User: How does a nanobody grip a site that mixes greasy side chains, acidic groups and exposed loop backbone? The target is a bacterial HTH cro/C1-type domain-containing protein.

Target: MSMKNPPHPGLVVLGECIEPFGLSITDAATALGVTRNTLSELVNGKRGISPEMAVRLAKVFGGTEDGWLVQQAHYELAQVRRDQIKVRRLHVA

Starting nanobody: QVQLQESGGGLVQPGGSLRLSCAASGFTFSSYWMYWVRQAPEKGLEWVSTITRNGGKTYYKDSVKGRFTVSRDNAKNTLYLQMNSLKPEDAAQYYCAKMDYLSPYFGELGFSRGQGTQVTVSS

Structure prediction before any mutation:
Amino acid sequence: MSMKNPPHPGLVVLGECIEPFGLSITDAATALGVTRNTLSELVNGKRGISPEMAVRLAKVFGGTEDGWLVQQAHYELAQVRRDQIKVRRLHVA
Amino acid sequence: QVQLQESGGGLVQPGGSLRLSCAASGFTFSSYWMYWVRQAPEKGLEWVSTITRNGGKTYYKDSVKGRFTVSRDNAKNTLYLQMNSLKPEDAAQYYCAKMDYLSPYFGELGFSRGQGTQVTVSS
Repeated sequence: MSMKNPPHPGLVVLGECIEPFGLSITDAATALGVTRNTLSELVNGKRGISPEMAVRLAKVFGGTEDGWLVQQAHYELAQVRRDQIKVRRLHVA
Repeated sequence: QVQLQESGGGLVQPGGSLRLSCAASGFTFSSYWMYWVRQAPEKGLEWVSTITRNGGKTYYKDSVKGRFTVSRDNAKNTLYLQMNSLKPEDAAQYYCAKMDYLSPYFGELGFSRGQGTQVTVSS
């Protein structure tokens, strides 16, 4: 099943990575090698998944580095207000 | 094996209310976060709401906050979505879902979902 308009990736990290391992935010941040504040901002939707974080998530919890980045990209694309972007395809004469 | 069956959809006027239910079987319902997702014609699947295993925390897409309430009854293996103040943009096929395995891609996620229930909002 493919989701065009997903929730913020931090919700997925919280619900499918951190909580199943029974980790506190502090313990999960330690495992990822980041500050508690950095991880807290991610899971609360105040920060996106950076390339470095994607690598850390893949190493610690699984999935792939690309997969975590693509999920972030899909989320960001879903925020774009396409009806406000008025441009035209260019053609070679 | 995993079975999810949505019900409670229907036709409602703008401003009306509906309560969706999702009966779950074939897995330990209380061990999973549950999701409500929806799909309008010619649109992709859209996340609506998520609820933790014990129902202690709920999460909503911004456009439904304050109007929709997700809940669960783990003793009855049932997930609910109370939808109030319905708008034409809420019209869609609604699905309950659980994630089958860890996947960081929503584009390739292994979700189990039911057949869905149709919500139609007409003026």

Model: It has to cover the nonpolar surface while giving polar groups partners to replace water. At the start, binder W33 and R53 meet the target helix carrying L11, E16 and E19, framework L45 and W47 pair with the target's N-terminal backbone, and CDR3 reaches target W68 and Q71. Numbering is sequential along each chain, not an antibody scheme. All structures and binding outcomes here are computed, not measured.

User: What about S103H and F106I together, written S103->H + F106->I? In the binder's CDR3, S103 has no stable partner, while F106 rests against target M3, P6, P7, V12 and Q71.

Model: Predicted affinity falls, so the starting design stays. I106 keeps none of those contacts, and H103 only grazes target F61. Losing the ring's broad nonpolar contact probably contributes.

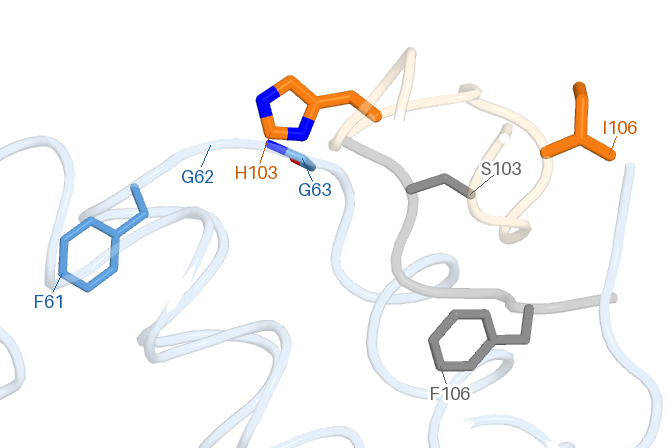
S103->H + F106->I near target F61, G62 and G63, with old side chains gray, new ones orange and target residues blue. In every panel, a dashed line is a polar contact in that particular model; the text goes by what most predictions agree on, which may be fewer bonds.

User: And Y105->A + G107->R? Y105 hydrogen-bonds to target T64 and lies against G67; G107 brushes target M1 and S2.

Model: Predicted affinity falls sharply, and the pair is dropped. No reliable pose emerges, so contacts cannot explain it. Removing a ring while replacing a flexible glycine may disrupt CDR3.

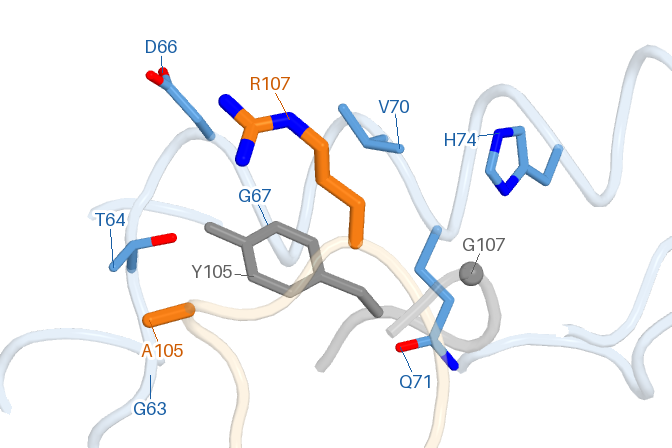
Y105->A + G107->R overlaid on the earlier pose, near target T64, G67 and Q71.

User: What does Y32->K + W33->Y do in CDR1? Y32 has no lasting contact; W33 covers target L11, L14, G15 and E19, hydrogen-bonding to E19.

Model: Predicted affinity rises, making this the best design so far. K32 forms a salt bridge with target E16, and Y33 keeps the tryptophan's partners except L14. Charge pairing may help, but the pose also shifts, so the cause is uncertain.

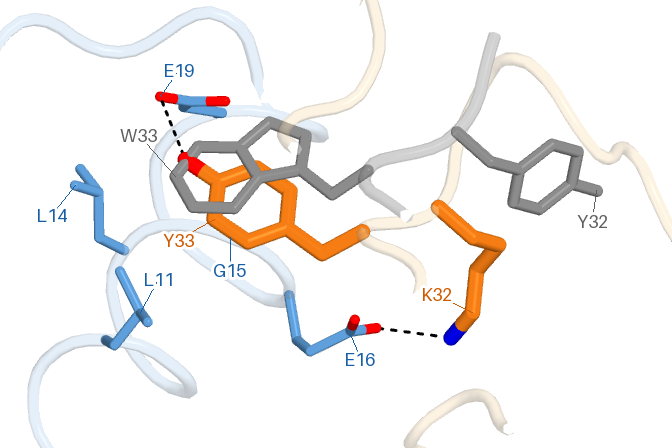
Y32->K + W33->Y beside target L11, G15, E16 and E19.

User: From there, S31->K + Y101->I? S31 skims target P20. Y101 contacts target E16, C17, F61, G62 and W68, with a hydrogen bond to F61's backbone.

Model: Predicted affinity holds steady, and neither mutation is kept. K31 finds no partner, while I101 retains target E16 and W68. The tyrosine's wider contacts seem dispensable.

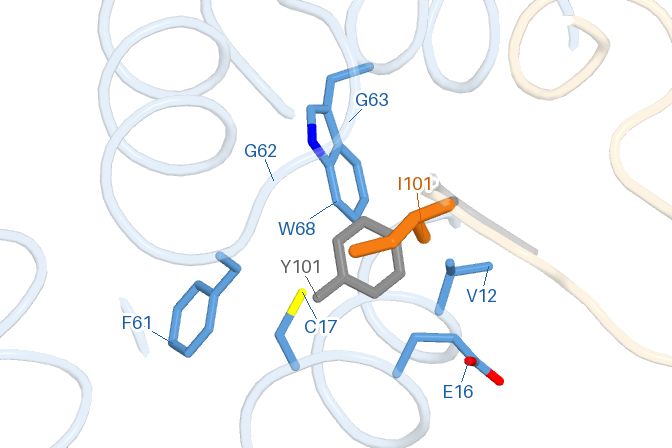
Y101->I near target E16, F61 and W68.

User: How about K32->N + Y101->W + G107->N? K32 pairs with target E16, Y101 fills that same patch, and G107's backbone bonds to target H74.

Model: Here predicted affinity falls, so round 3's design stands. The salt bridge disappears, W101 loses target E16 and the F61 hydrogen bond, and N107 merely brushes target H74. The lost polar interactions may be responsible.

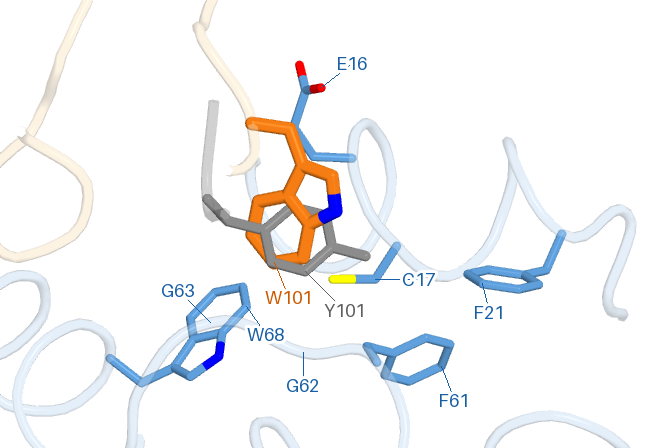
Y101->W beside target C17, F61, G62 and W68.

User: Next, R53->Y + M99->Y + L102->Y? R53 holds target E19 through a salt bridge and a bond to its backbone. M99 touches target V12 and E16; L102 touches target G62.

Model: The result is a fall in predicted affinity, and nothing carries forward. Y99 keeps the same partners and Y102 adds a bond to target F61's backbone, but Y53 only leans on E19. Losing the arginine's charge plausibly outweighs that addition.

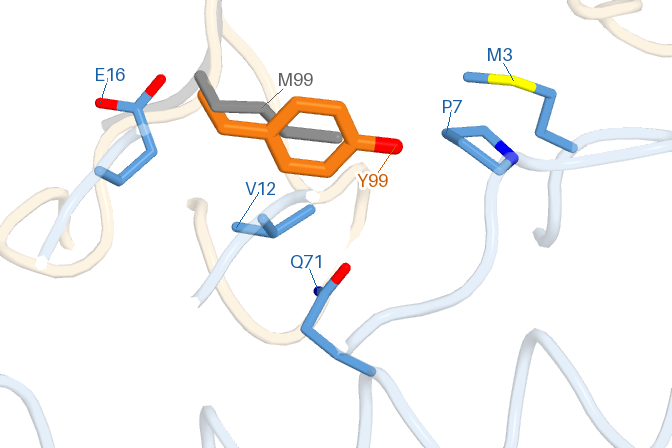
M99->Y near target V12 and E16.

User: And R53->K + F106->T? R53 grips target E19; F106 now contacts target V12, G67, W68 and Q71, its backbone bonding to Q71.

Model: Predicted affinity falls, and both are set aside. In a shifted pose, K53 hardly reaches target E19, and T106 just grazes target V70 and H74. Lysine may not reproduce arginine's hydrogen bonding, though the missing ring could matter too.

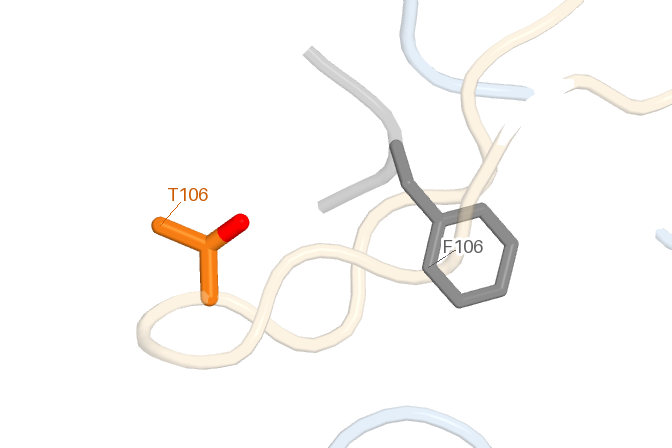
F106->T, with no target residue close enough to draw.

User: What about Y33->K + T50->Y + M99->L? Y33 covers target L11, G15 and E19, T50 meets target L11, and M99 meets target V12 and E16.

Model: There is a steep fall in predicted affinity, leaving round 3's design in place. Without a trustworthy pose, any reason is a guess: removing one ring and crowding in another may spoil the fit against the helix.

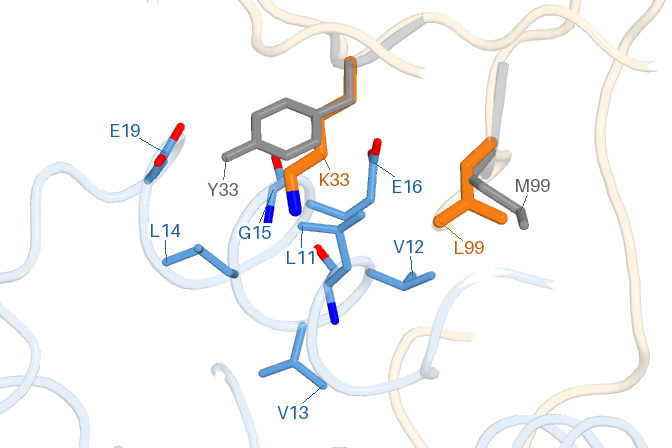
Y33->K + M99->L overlaid on the earlier pose, near target L11, E16 and E19.

User: And Y33->F + Y101->H? Besides packing, Y33 hydrogen-bonds to target E19, and Y101 to target F61's backbone.

Model: Predicted affinity is about the same, so neither is adopted. F33 covers target L14, G15 and E19 without the bond, and H101 disengages. The pose shifts and binder Y35 gains a bond to target E16, perhaps compensating.

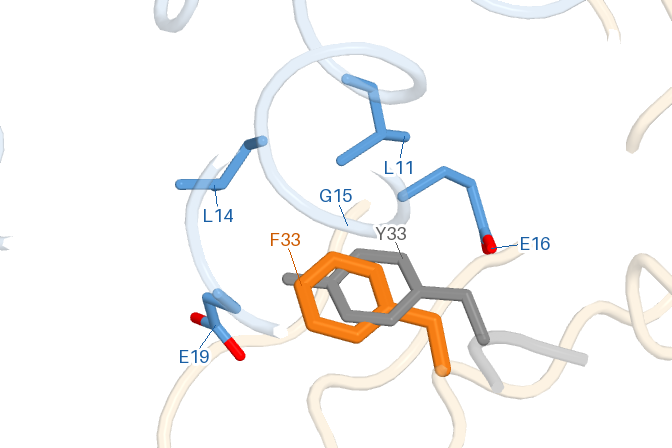
Y33->F against target L14, G15 and E19.

User: What of Y101->R + F111->Y? Y101 occupies the patch around target F61, and F111 lies on target M3.

Model: Little changes in predicted affinity, and round 3's design remains. R101 has no stable contact, while Y111 still covers target M3. This again suggests that Y101 contributes little overall.

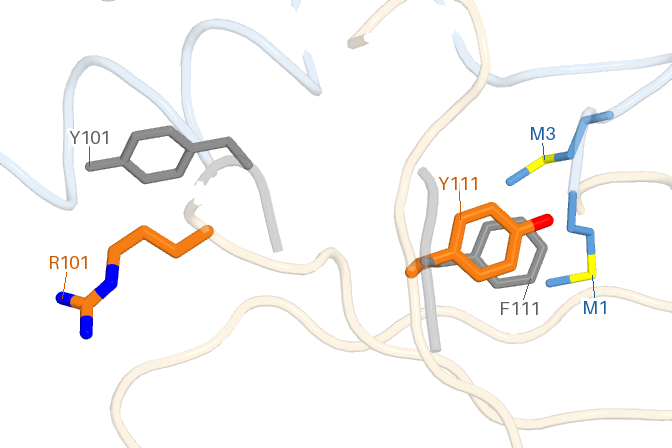
Y101->R + F111->Y, shown with target M1 and M3.

User: How does P104->R + G110->L fare? P104 has no consistent contact, and G110 grazes target Q71.

Model: Predicted affinity rises, and this becomes the best design so far. R104 hydrogen-bonds to the backbones of target E16 and F61, lies against G62, G63 and W68, and pairs backbone to backbone with T64. L110 has no steady partner, and the shifted pose loses binder K32's salt bridge. Arginine's reach and multiple donors probably suit these carbonyls, although L110 could be shaping the loop.

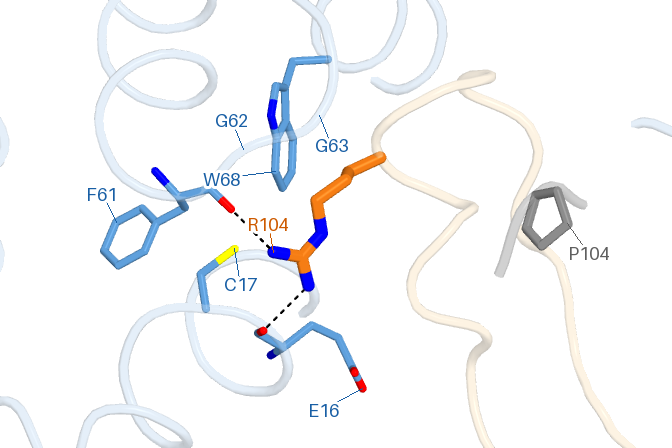
P104->R among target E16, F61, G62, G63 and W68.

User: Building on that, M99->Y + Y105->D + E108->Y? M99 touches target V12 and E16. Y105 meets target G63 and bonds through its backbone to T64. E108 meets target M1 and bonds to S2's backbone.

Model: Predicted affinity falls, so all are discarded. Y99 keeps its partners, but D105 and Y108 let go as the pose shifts. CDR3 probably loses support on both target loops.

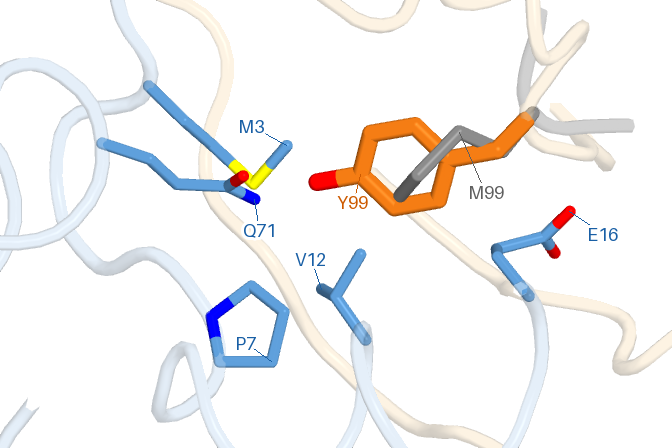
M99->Y near target P7, V12 and E16.

User: And Y59->W + E108->W? Y59 touches target L11; E108 holds target M1 and S2.

Model: A fall in predicted affinity leaves round 11's design ahead. W59 adds target L14, and W108 moves to target P6, Q71 and H74. The extra packing apparently cannot repay the lost S2 bond and binder R104's lost pairing with target T64.

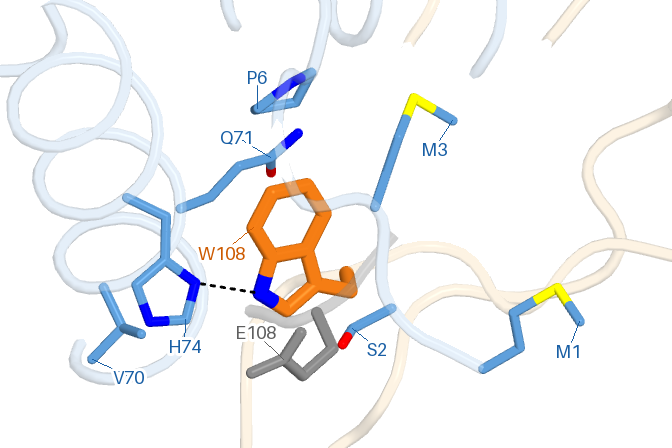
E108->W near target P6, Q71 and H74.

User: What about Y33->W + M99->Y + Y105->D? Y33 touches target L11, G15 and E19; M99, target V12 and E16; Y105, target G63 and T64.

Model: Predicted affinity stays level, and the set is not retained. W33 adds target L14, Y99 loses target V12, and D105 detaches. In the shifted pose, binder R104 loses bonds while K32 regains its salt bridge, so gains and losses may cancel.

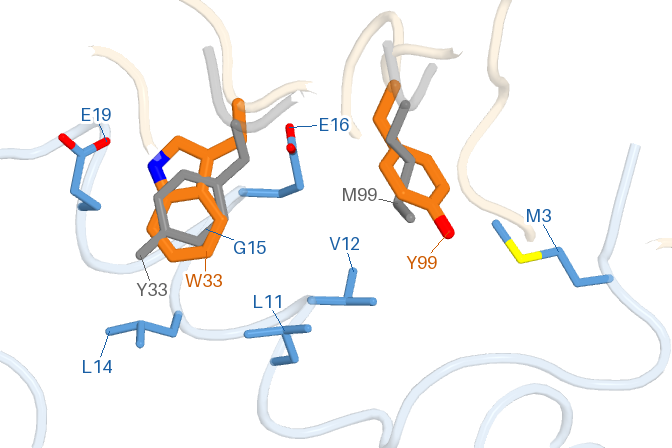
Y33->W + M99->Y beside target L11, L14, E16 and E19.

User: And Y33->S + L109->T? Y33 spans target L11, G15 and E19, while L109 rests on target P7 and Q71.

Model: With these, predicted affinity falls, and neither stays. S33 reaches only target G15; T109 touches target P6 and pairs with M3's backbone. Small polar side chains likely cover these surfaces less well.

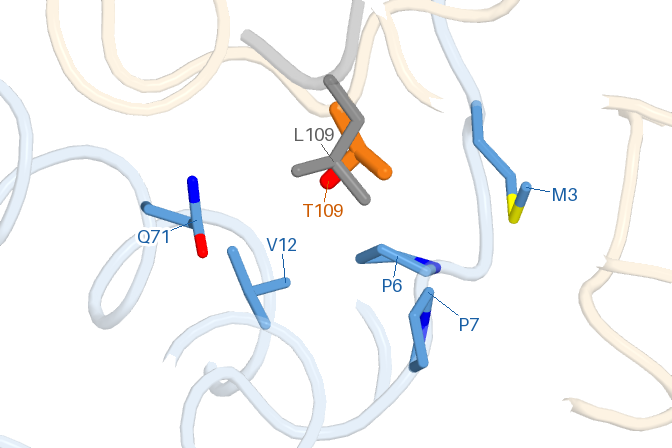
L109->T near target M3, P6, P7 and Q71.

User: Next, Y101->E + R104->Y + Y105->D? Y101 now only brushes target F61, R104 bonds to the backbones of target E16, F61 and T64, and Y105 meets target G63 and T64.

Model: Predicted affinity falls, so round 11's design stands. E101 and D105 lack partners, and Y104 scarcely reaches target G63 and T64. Losing arginine's bonds while adding acids near an acidic helix is a plausible cause.

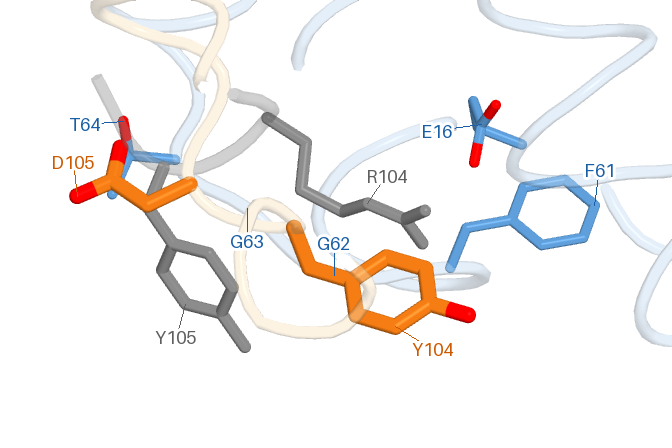
R104->Y + Y105->D near target E16, F61, G63 and T64.

User: How about Y105->L + G107->N? Y105 holds target G63 and T64; G107 skims target G67, V70, Q71 and H74.

Model: Predicted affinity falls, and the pair is left behind. N107 bonds to target T64, but L105 disengages and binder R104 loses its bonds to target E16 and F61. The accompanying pose shift may unseat the arginine.

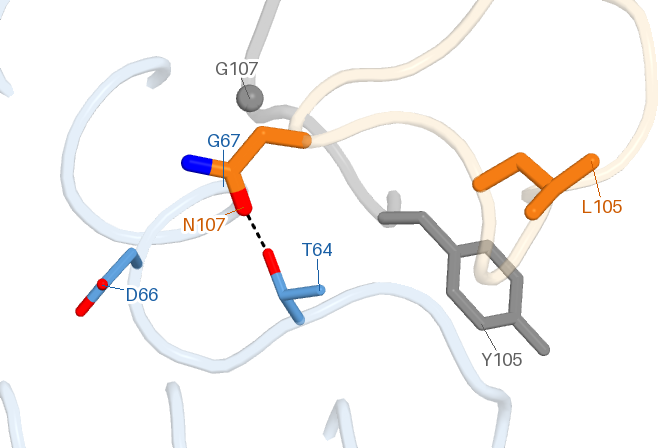
Y105->L + G107->N near target T64, D66 and G67.

User: And K32->Y + Y33->W + F106->T? K32 currently has no stable partner, Y33 covers target L11, G15 and E19, and F106 only grazes target G67 and V70.

Model: Predicted affinity rises, giving a new best design so far. W33 adds target L14 and keeps the E19 bond, Y32 stays free, T106 remains peripheral, and binder E108 gains a bond to target S2. Broader helix coverage may help, though no mutation is isolated. Unlike in rounds 1 and 7, F106 has little contact to lose.

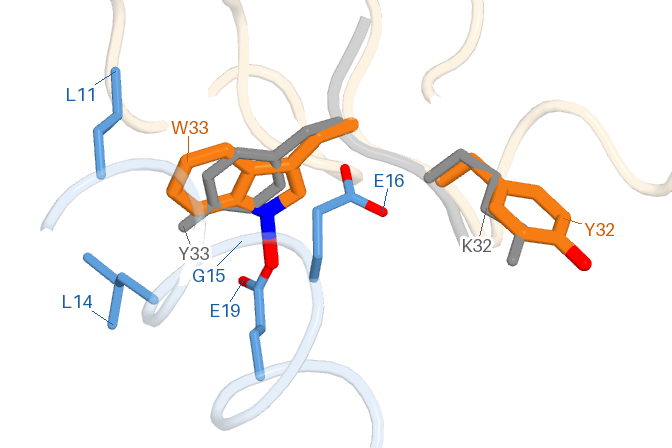
K32->Y + Y33->W beside target L11, L14, G15 and E19.

User: From that design, M99->R + R104->L + F111->L? M99 touches target V12 and E16, R104 bonds to target E16, F61 and T64, and F111 covers target M3.

Model: Predicted affinity falls a long way, and none is kept. R99 forms a salt bridge with target E16 and L111 retains target M3, but L104 makes only glancing contact, and binder Y105 loses target G63 and T64. Leucine's side chain cannot donate hydrogen bonds, which probably explains part of the loss.

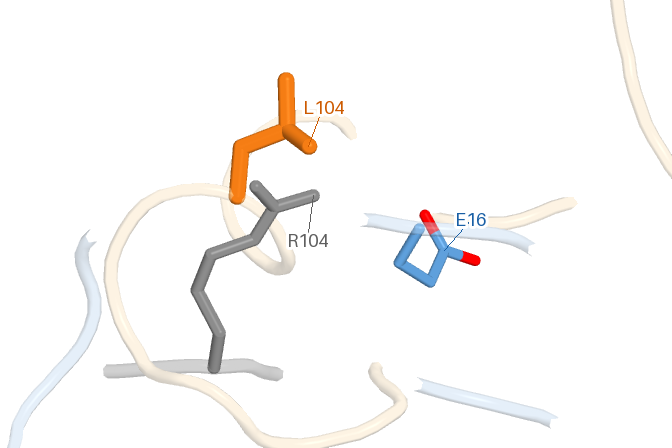
R104->L near target E16.

User: Which design is best overall?

Model: Round 18's, with predicted affinity far above the start. Positions 32 and 33 are back to their original residues, leaving P104->R + F106->T + G110->L.

Final nanobody: QVQLQESGGGLVQPGGSLRLSCAASGFTFSSYWMYWVRQAPEKGLEWVSTITRNGGKTYYKDSVKGRFTVSRDNAKNTLYLQMNSLKPEDAAQYYCAKMDYLSRYTGELLFSRGQGTQVTVSS

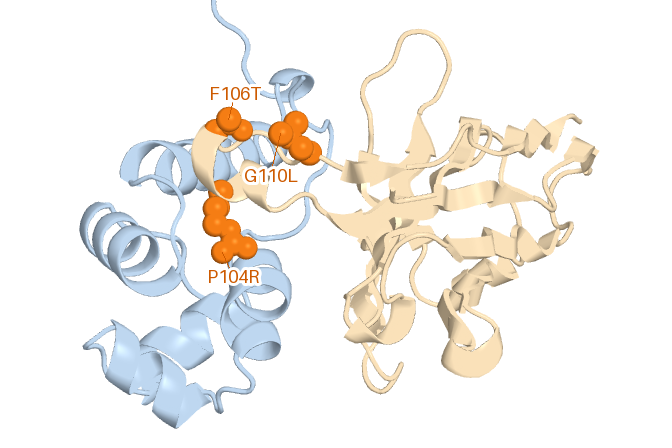
The final complex, target pale blue and binder pale orange, with side chains that differ from the start as orange spheres.

User: What does this target want from a binder?

Model: The predictions favor an aromatic residue at binder position 33 over the target's L11 to E19 stretch, arginine at 53 for target E19, and arginine at 104 for the backbone carbonyls of target E16 and F61. Binder Y105 and E108 supply hydrogen bonds to the target loops, while nonpolar M99, L109 and F111 cover target V12, P7 and M3. Framework L45 and W47 pair with the target's N-terminal backbone.

They disfavor sets that remove the ring at 33, replace either arginine, or put a bulky aromatic at 108, and usually those replacing Y105. Position 101 looks tolerant, and the value of a ring at 106 seems to depend on the pose. Since every round combines mutations, these preferences remain inferences.